# Substitutions in a minibinder against a DUF2283 domain-containing protein

The target was a DUF2283 domain-containing protein.

Target sequence: MKMFYDPEVDALTIILVEDKAEESEEVLPNVIFDYSKDGKVISIEILKAKKTLEALENLNKLLEAVGRP

Starting binder: MSLLSIAERMIEIVESVDDALEKAEAIEKFMKLVKRDSPLGRKVHEAFKRFVSIVEQYEAARGSSEEEIIRLVLQIRLDRLFILIRKYAEEVDQ

Predicted structure:
């Protein structure tokens, strides 16, 4: 796993698999999944990373509080 | 009983189990009620196929440094799948 942060545009890229991106989808505001041909997520692009990561962390904490067994 | 109420019961089951394969199994049972004769039904099937691929990726990543990030990916895909399932169920119930 490799991570790159570009401070000039406040963008974070997380590379899970070094493979060719066949398709991309913005799955949440400012969160983009890049997919390989076989449907695996190969990278995650997070725009406005400082605010977006805070929002994602708060969502995860809420999900843990409301019913994760 | 409406399709939406069946979908909500399935979602409760999925949210009550921790295991990604068990989540996929519960959703797969509901997918038998999703017909491909409408654009929304086809989108639900495509979203389920994508979710299953991510479950496979998650299971392969268990115990690795990537597990937590892929678990978040899985949860995001799951939430989006549920949005489509509810929309489909509402359409059918009309």
């Amino acid at each position: 796993m490799k991570m790159f942060y570009d401070p000039e545009v406040d963008a974070l890229t997380i590379i899970l698999v070094e493979d060719k991106a066949e398709e991309s989808e913005e799955v949440l505001p400012n969160v983009i999944f890049d997919y390989s041909k076989d449907g695996k997520v190969i990278s995650i692009e997070i725009l406005k990373a400082k605010k977006t990561l805070e929002a994602l962390e708060n969502l995860n904490k809420l999900l843990e509080a409301v019913g994760r067994p | 009983m409406s399709l939406l109420s069946i979908a909500e019961r399935m979602i409760e089951i999925v949210e009550s189990v921790d295991d990604a394969l068990e989540k996929a199994e519960a959703i797969e049972k509901f997918m038998k009620l999703v017909k491909r004769d409408s654009p929304l039904g086809r989108k639900v099937h495509e979203a389920f196929k994508r979710f299953v691929s991510i479950v496979e990726q998650y299971e392969a990543a268990r115990g690795s440094s990537e597990e937590e990030i892929i678990r978040l990916v899985l949860q995001i895909r799951l939430d989006r799948l549920f949005i489509l399932i509810r929309k489909y169920a509402e359409e059918v119930d009309q």

All structures and effects on binding described here were computed, and none was tested experimentally.

1. The predicted binding call for E66->D + R80->W was a loss against the starting design. Both sites lay on binder helix 4. E66 had touched target M1 and hydrogen-bonded to its backbone, while R80 had paired with target E25 and held V27 through packing and a backbone hydrogen bond. The variant could not be placed reliably, so neither the shorter acid nor the bulky indole could be singled out.

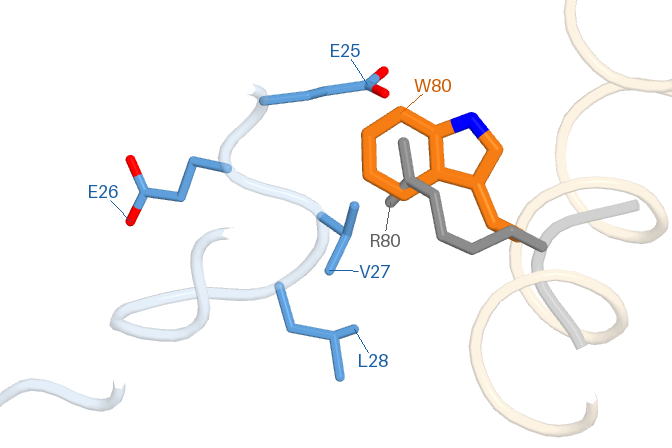
R80->W beside target E25, E26, V27 and L28, with the old side chain gray, the new one orange and target residues blue. The close-ups each come from a single predicted structure, whose polar contacts are dashed; the text counts only contacts that most of the models share.

2. In the model, Q57->Y + E66->M made the binder far inferior to the starting design. Q57, on helix 3, had lain against target K40 and hydrogen-bonded to the backbone of V41. Methionine at 66 could not have repeated the glutamate's hydrogen bond to target M1, but without a trustworthy pose the cause stayed open.

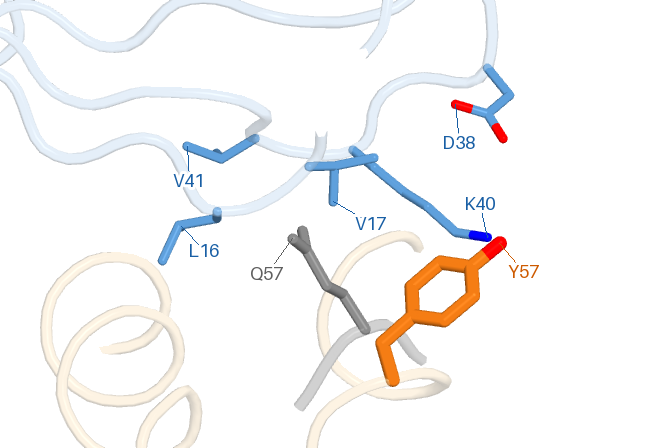
Q57->Y near target L16, V17, D38, K40 and V41, with the variant superimposed on the earlier design's pose.

3. Q57->Y + R77->Y versus the starting design came out about equivalent in predicted binding. In a shifted pose, Y57 kept the hydrogen bond to the target V41 backbone and reached L16. On helix 4, Y77 gave up arginine's salt bridge to target E25 and hydrogen bond to Y35, resting instead against V27, F33 and Y35. Aromatic packing may have offset the lost polar contacts, which included binder R50's link to target E25. The starting design was retained.

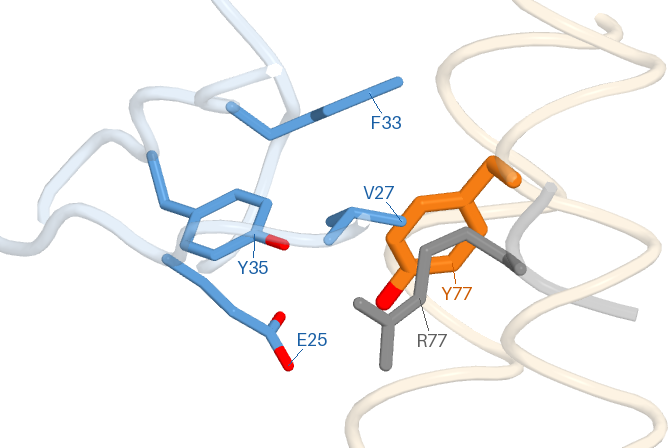
R77->Y among target E25, V27, F33 and Y35.

4. For I69->Y + V73->M + R77->H, the computed call was a large loss. Along helix 4, I69 had only grazed target M1, I14, L16 and I44, V73 had sat against F33, V41 and I44, and R77 had paired with E25. Larger side chains at 69 and 73 may have crowded this hydrophobic surface, though no dependable pose emerged to show it.

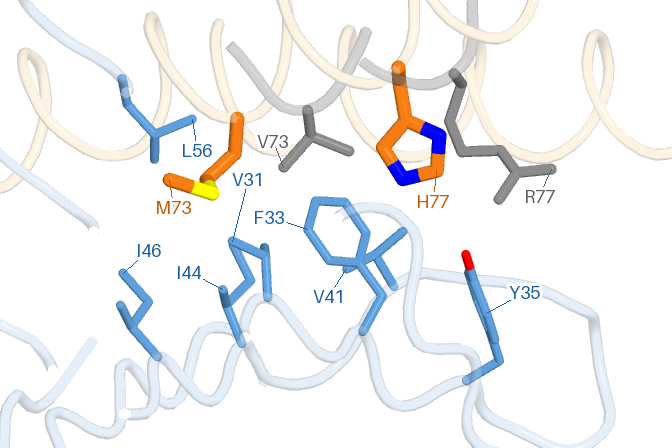
V73->M and R77->H near target V31, F33, Y35, V41, I44, I46 and L56.

5. E15->Y + R50->Q presumably left the binder far inferior to the starting design. E15, on helix 1, had just brushed target G67 and P69. R50, on helix 3, had formed salt bridges with target E23 and E25 and leaned on Y35. Glutamine removed that charge pairing, but the binding mode was too uncertain to separate its effect from the tyrosine's.

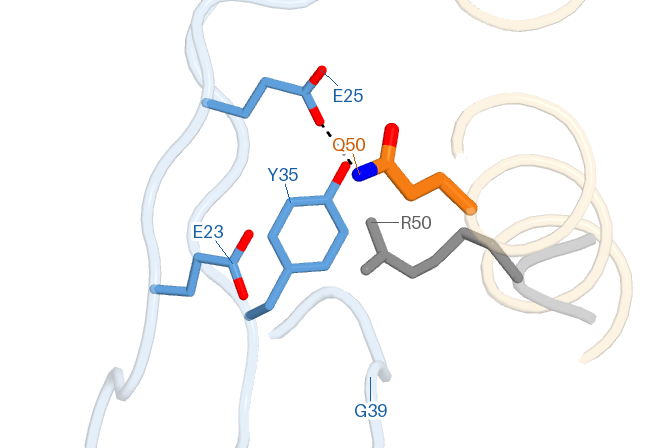
R50->Q near target E23, E25, Y35 and G39.

6. Set against the starting design, E15->T + S65->Y + R80->Q was predicted to be weaker. E15 and the loop residue S65 had been marginal to the interface, the latter skimming target M1. Glutamine at 80 dropped the charge that had paired with target E25 while remaining fairly long. The model again settled on no reliable arrangement, leaving the loss unexplained.

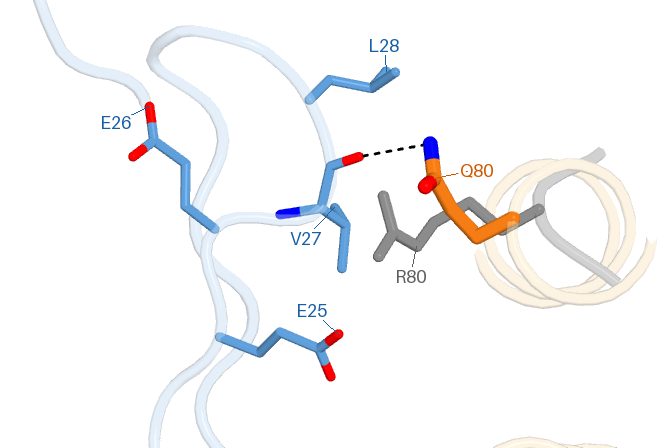
R80->Q beside target E25, E26, V27 and L28.

7. The predicted call for R80->S was a large gain. Serine gave up the salt bridge to target E25, but kept the packing and backbone hydrogen bond at V27 and added contact with L28. The binder repositioned, bringing its I54 onto target F33 and its I69 onto L62 and A65, while R50 also let go of target E25. A small, neutral hydroxyl side chain probably let helix 4 settle against this strand as arginine, tryptophan and glutamine could not. This variant became the best design so far.

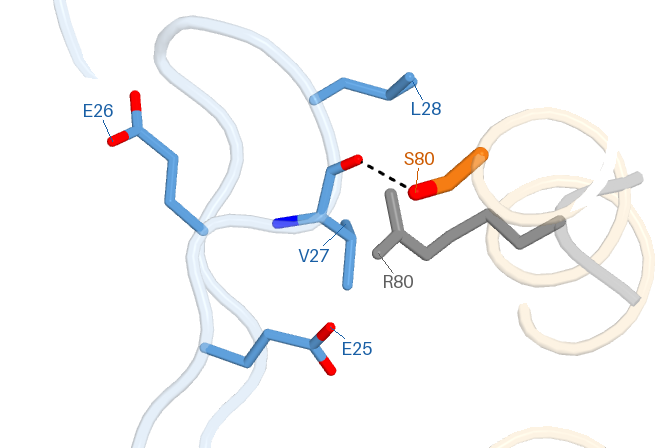
R80->S beside target E25, E26, V27 and L28.

8. S53->V + I70->Y + D79->M presumably made the binder superior to the best design so far. On helix 3, V53 rested on target K40, where serine had touched G39. On helix 4, Y70 made firm contact with target L16, and M79 exchanged aspartate's hydrogen bond to N58 for packing against L28 and L59. The pose moved, taking binder I69 over to target I14 and L16 and returning V73 to I44. Better hydrophobic coverage was the likely benefit, although no one substitution could claim it. All three were carried forward.

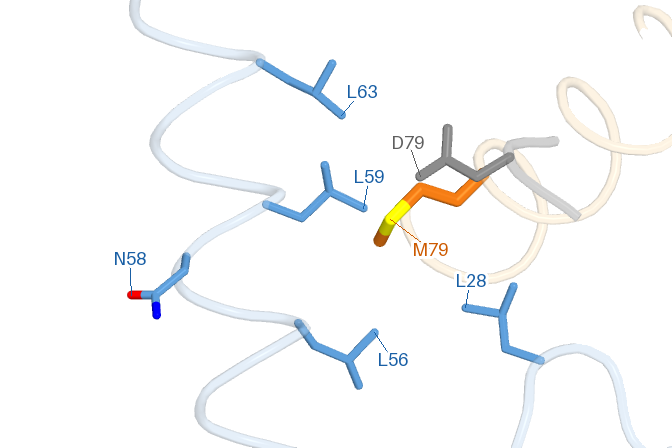
D79->M among target L28, L56, N58, L59 and L63.

9. E15->N + L40->A + L74->F versus the best design so far was computed as about equivalent. N15 only skimmed target V66, G67 and R68, much as glutamate had skimmed L63 and G67. Binder positions 40 and 74, on helices 3 and 4, had no persistent target contact before or after, consistent with the flat result. None was kept.

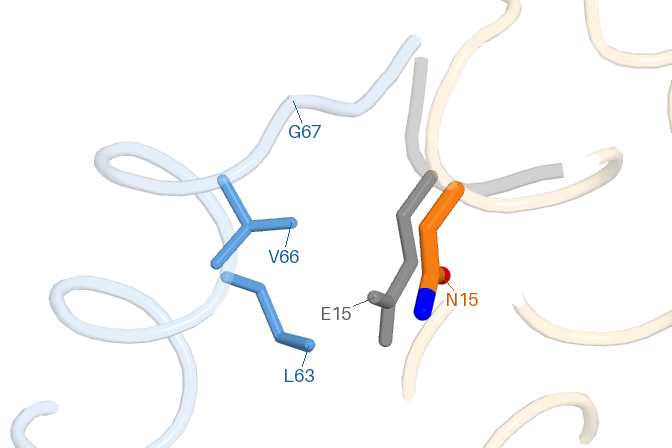
E15->N near target L63, V66 and G67.

10. The modeled call for E15->D + E66->M + S80->D was a loss. D15 fell out of contact, while M66 gained packing on target M1 and L16. D80 still touched target V27, but lost serine's backbone hydrogen bond and the L28 contact, and placed a negative charge near E25. Binder R77 also left target F33. Repulsion at position 80 was a plausible cause, though it was not isolated.

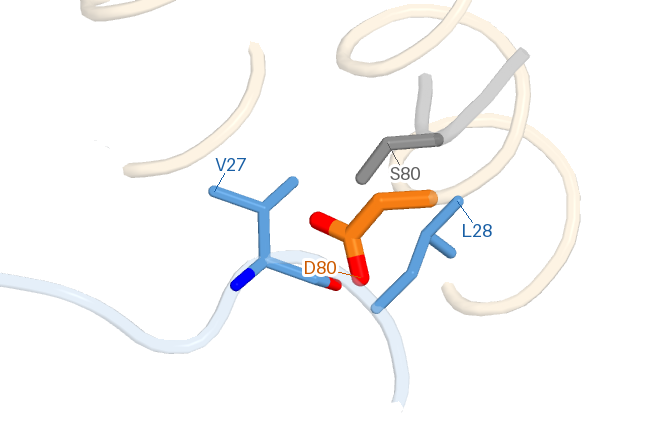
S80->D beside target V27 and L28.

11. E12->A + I83->L presumably left the binder on par with the best design so far, and the pair was not adopted. Position 12, on helix 1, made no lasting target contact with either side chain. On helix 4, leucine at 83 grazed target L28 just as isoleucine had, so the interface had hardly changed.

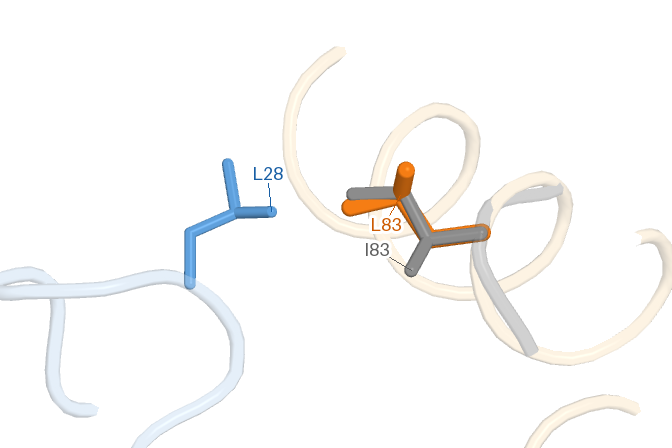
I83->L near target L28.

12. Compared with the best design so far, V53->S + Y70->K + I76->V was predicted to be much weaker. S53 and K70 lost their contacts with target K40 and L16, respectively. I76, on helix 4, had nestled among target L28, V31, F33 and L56, whereas the shorter valine reached only F33. Binder L72 and Q75 picked up contacts around target L62, but these apparently could not compensate for so much lost nonpolar packing.

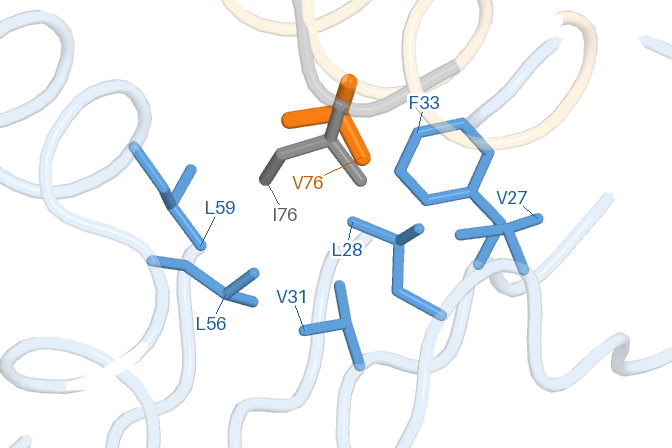
I76->V among target V27, L28, V31, F33, L56 and L59.

13. For E12->A alone, the predicted call was essentially no change. Neither glutamate nor alanine engaged the target steadily, suggesting that this charge mattered little in the current pose. The best design so far stayed as it was.

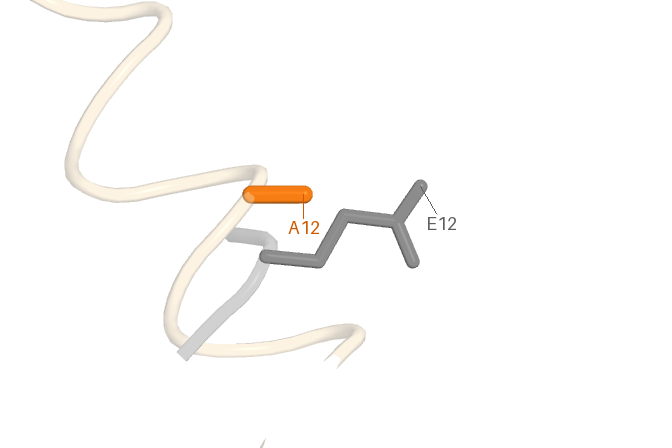
E12->A, with no target residue close enough to be drawn.

14. In the model, E8->D + E15->N made the binder superior to the best design so far. Helix 1 now engaged the end of the target helix and the following loop. D8 touched target V66, which glutamate had not, and N15 hydrogen-bonded to the L63 backbone. Binder I11 also reached target V66, F82 reached L63 and E66 reached M1, although I76 left L28. Shorter side chains may have let helix 1 approach more closely. Since E15->N had brought no gain in variant 9, it seemed to depend on its partners. Both substitutions were kept.

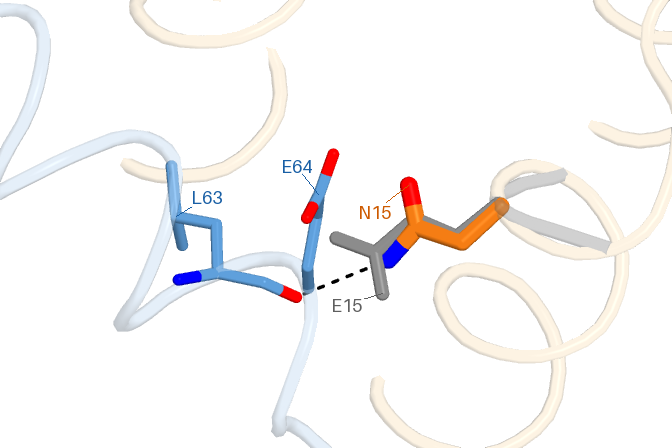
E15->N near target L63 and E64, with the previous binder superimposed on the variant's pose.

15. R50->H + V73->L + I76->W versus the best design so far was computed as weaker. H50 stayed on target Y35 but traded the salt bridge with E23 for a hydrogen bond to E25, and binder E46 ended up near the like-charged target E23. L73 kept valine's partners, and W76 spread over target L28, F33, I46, L53 and L56. Yet binder D8, I11 and N15 lost their hold on target V66 and L63. Added bulk on helix 4 may have come at the expense of helix 1.

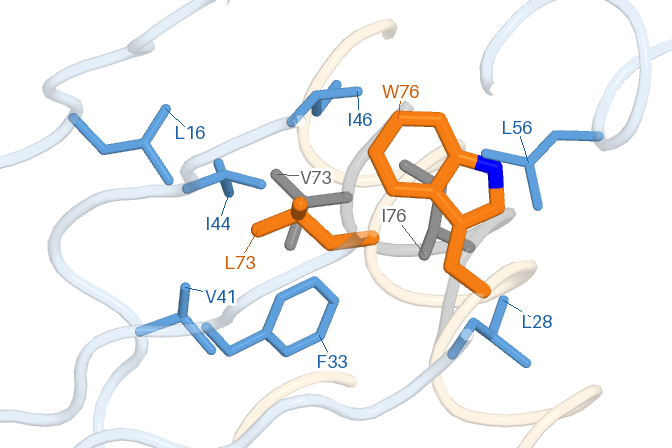
I76->W and V73->L among target L16, L28, F33, V41, I44, I46 and L56.

16. The predicted call for I83->K was a loss. I83 had by now been resting on target L59, whereas lysine only brushed L28 and P29. Binder I76 regained target L28, but the helix 1 contacts with V66 and L63 disappeared. As a lone substitution, it suggested that position 83 needed a nonpolar side chain against the target helix, perhaps also to keep helix 1 seated.

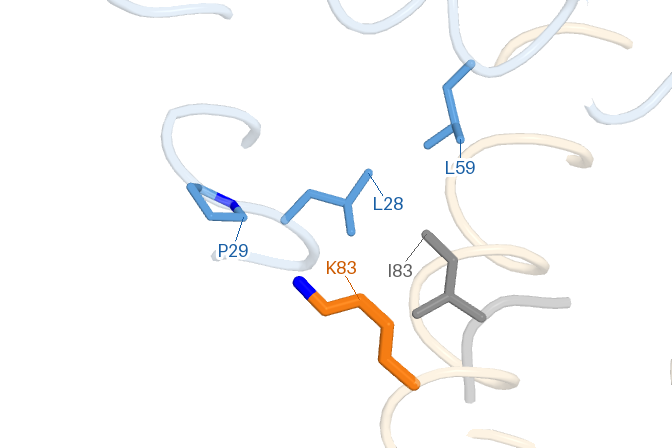
I83->K near target L28, P29 and L59.

17. R50->N + I54->L + F82->L presumably put the binder on par with the best design so far. N50 kept target Y35 but lost the E23 salt bridge, L54 kept V41 but lost F33, and L82 scarcely reached L63. Binder I69, V73 and M79 also shed some packing. The contacts did not explain why this cost so little, but the salt bridge at 50 appeared dispensable here. The variant was not adopted.

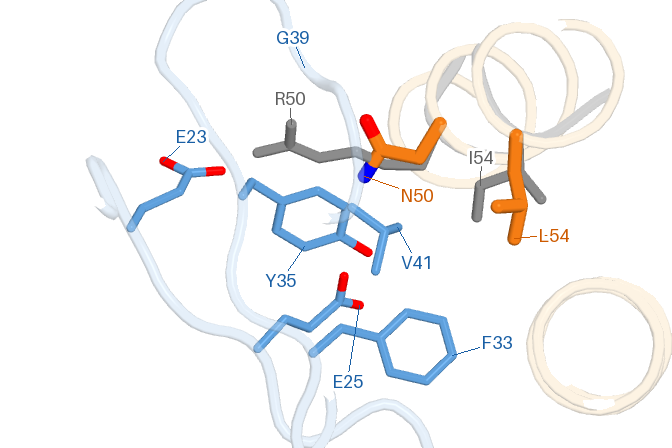
R50->N and I54->L near target E23, E25, F33, Y35, G39 and V41.

18. Against the best design so far, E12->A + I69->A + I83->L was predicted to be stronger. A12 touched target G67 as glutamate now had, L83 kept L59, and A69 kept M1 while giving up L16. No new contact accounted for the gain. The substitutions at 12 and 83 had been neutral in variant 11, hinting that the smaller residue at 69 eased the fit, but that comparison involved an earlier background. All three were carried forward.

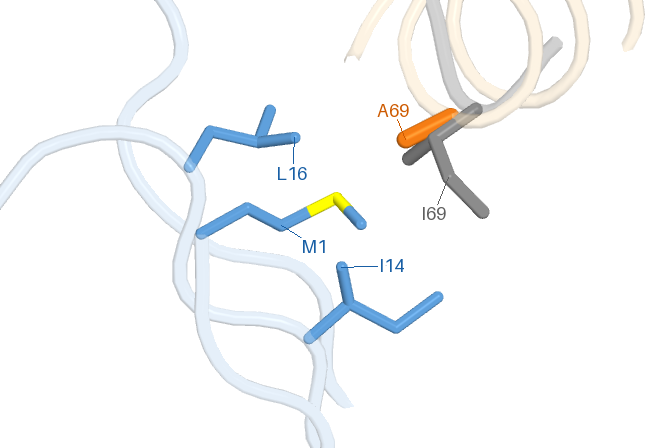
I69->A near target M1, I14 and L16.

19. For D8->E + Y70->R + M79->E, the computed call was a large loss. E8 left target V66, and R70 exchanged packing on L16 for a hydrogen bond to the V41 backbone. M79 had lain among target L28, L56, L59, N60 and L63, but glutamate engaged only N58. The pose shifted and binder I11, A12 and N15 lost their contacts, though E66 gained a salt bridge to target K40. Putting charges where hydrophobic packing had been was the likely problem.

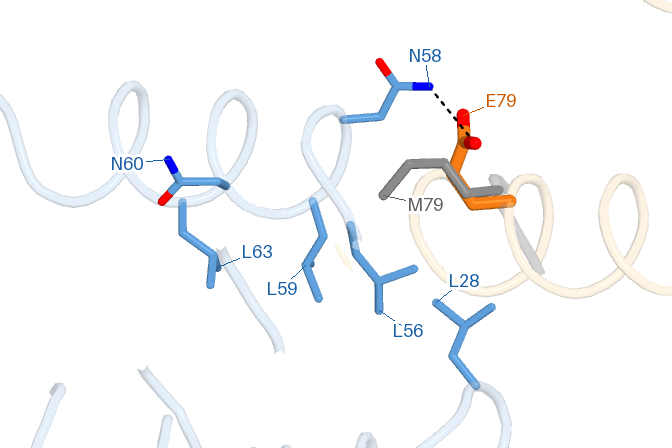
M79->E among target L28, L56, N58, L59, N60 and L63.

The best design overall was variant 18, which carried E8->D + E12->A + E15->N + S53->V + I69->A + I70->Y + D79->M + R80->S + I83->L. It had a confidently modeled interface and was predicted to bind far better than the starting design.

Final binder: MSLLSIADRMIAIVNSVDDALEKAEAIEKFMKLVKRDSPLGRKVHEAFKRFVVIVEQYEAARGSSEEEAYRLVLQIRLMSLFLLIRKYAEEVDQ

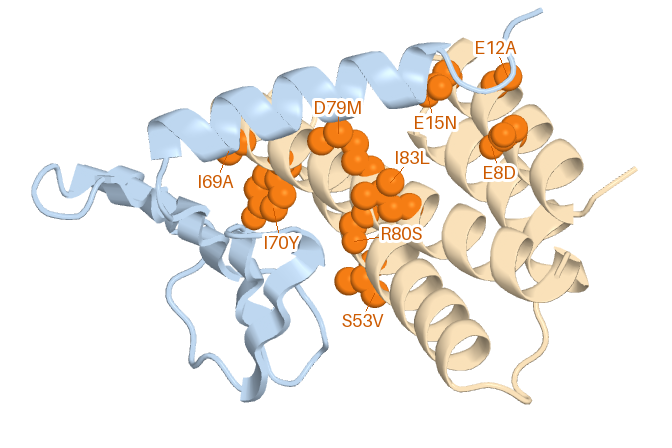
The final complex, with the target pale blue, the binder pale orange and side chains that differ from the start shown as orange spheres.

The predictions favored a largely hydrophobic helix 4 as the core of the interface. Binder V73 and I76 covered the target sheet around F33, Y70 covered L16, and M79, F82 and an aliphatic residue at 83 met the target helix around L59 and L63. The clearest single preference was for a small, neutral serine at 80, hydrogen-bonded to the target V27 backbone. Alanine was sufficient at 69.

Around that core, the models favored short side chains at binder positions 8 and 15, with D8 and I11 on target V66 and N15 bonded to the L63 backbone. On helix 3, V53, I54 and Q57 covered target K40 and V41. Binder R50 and R77 paired with target E23 and E25, although each was replaced in some variant without a net predicted loss.

The predictions argued against lysine at binder position 83 and, from combined substitutions, against charges at 70 and 79, an acidic or large residue at 80, shrinking I76, or enlarging 73 and 76 together. Overall, they favored well-fitted nonpolar packing and backbone hydrogen bonds over additional charge pairs.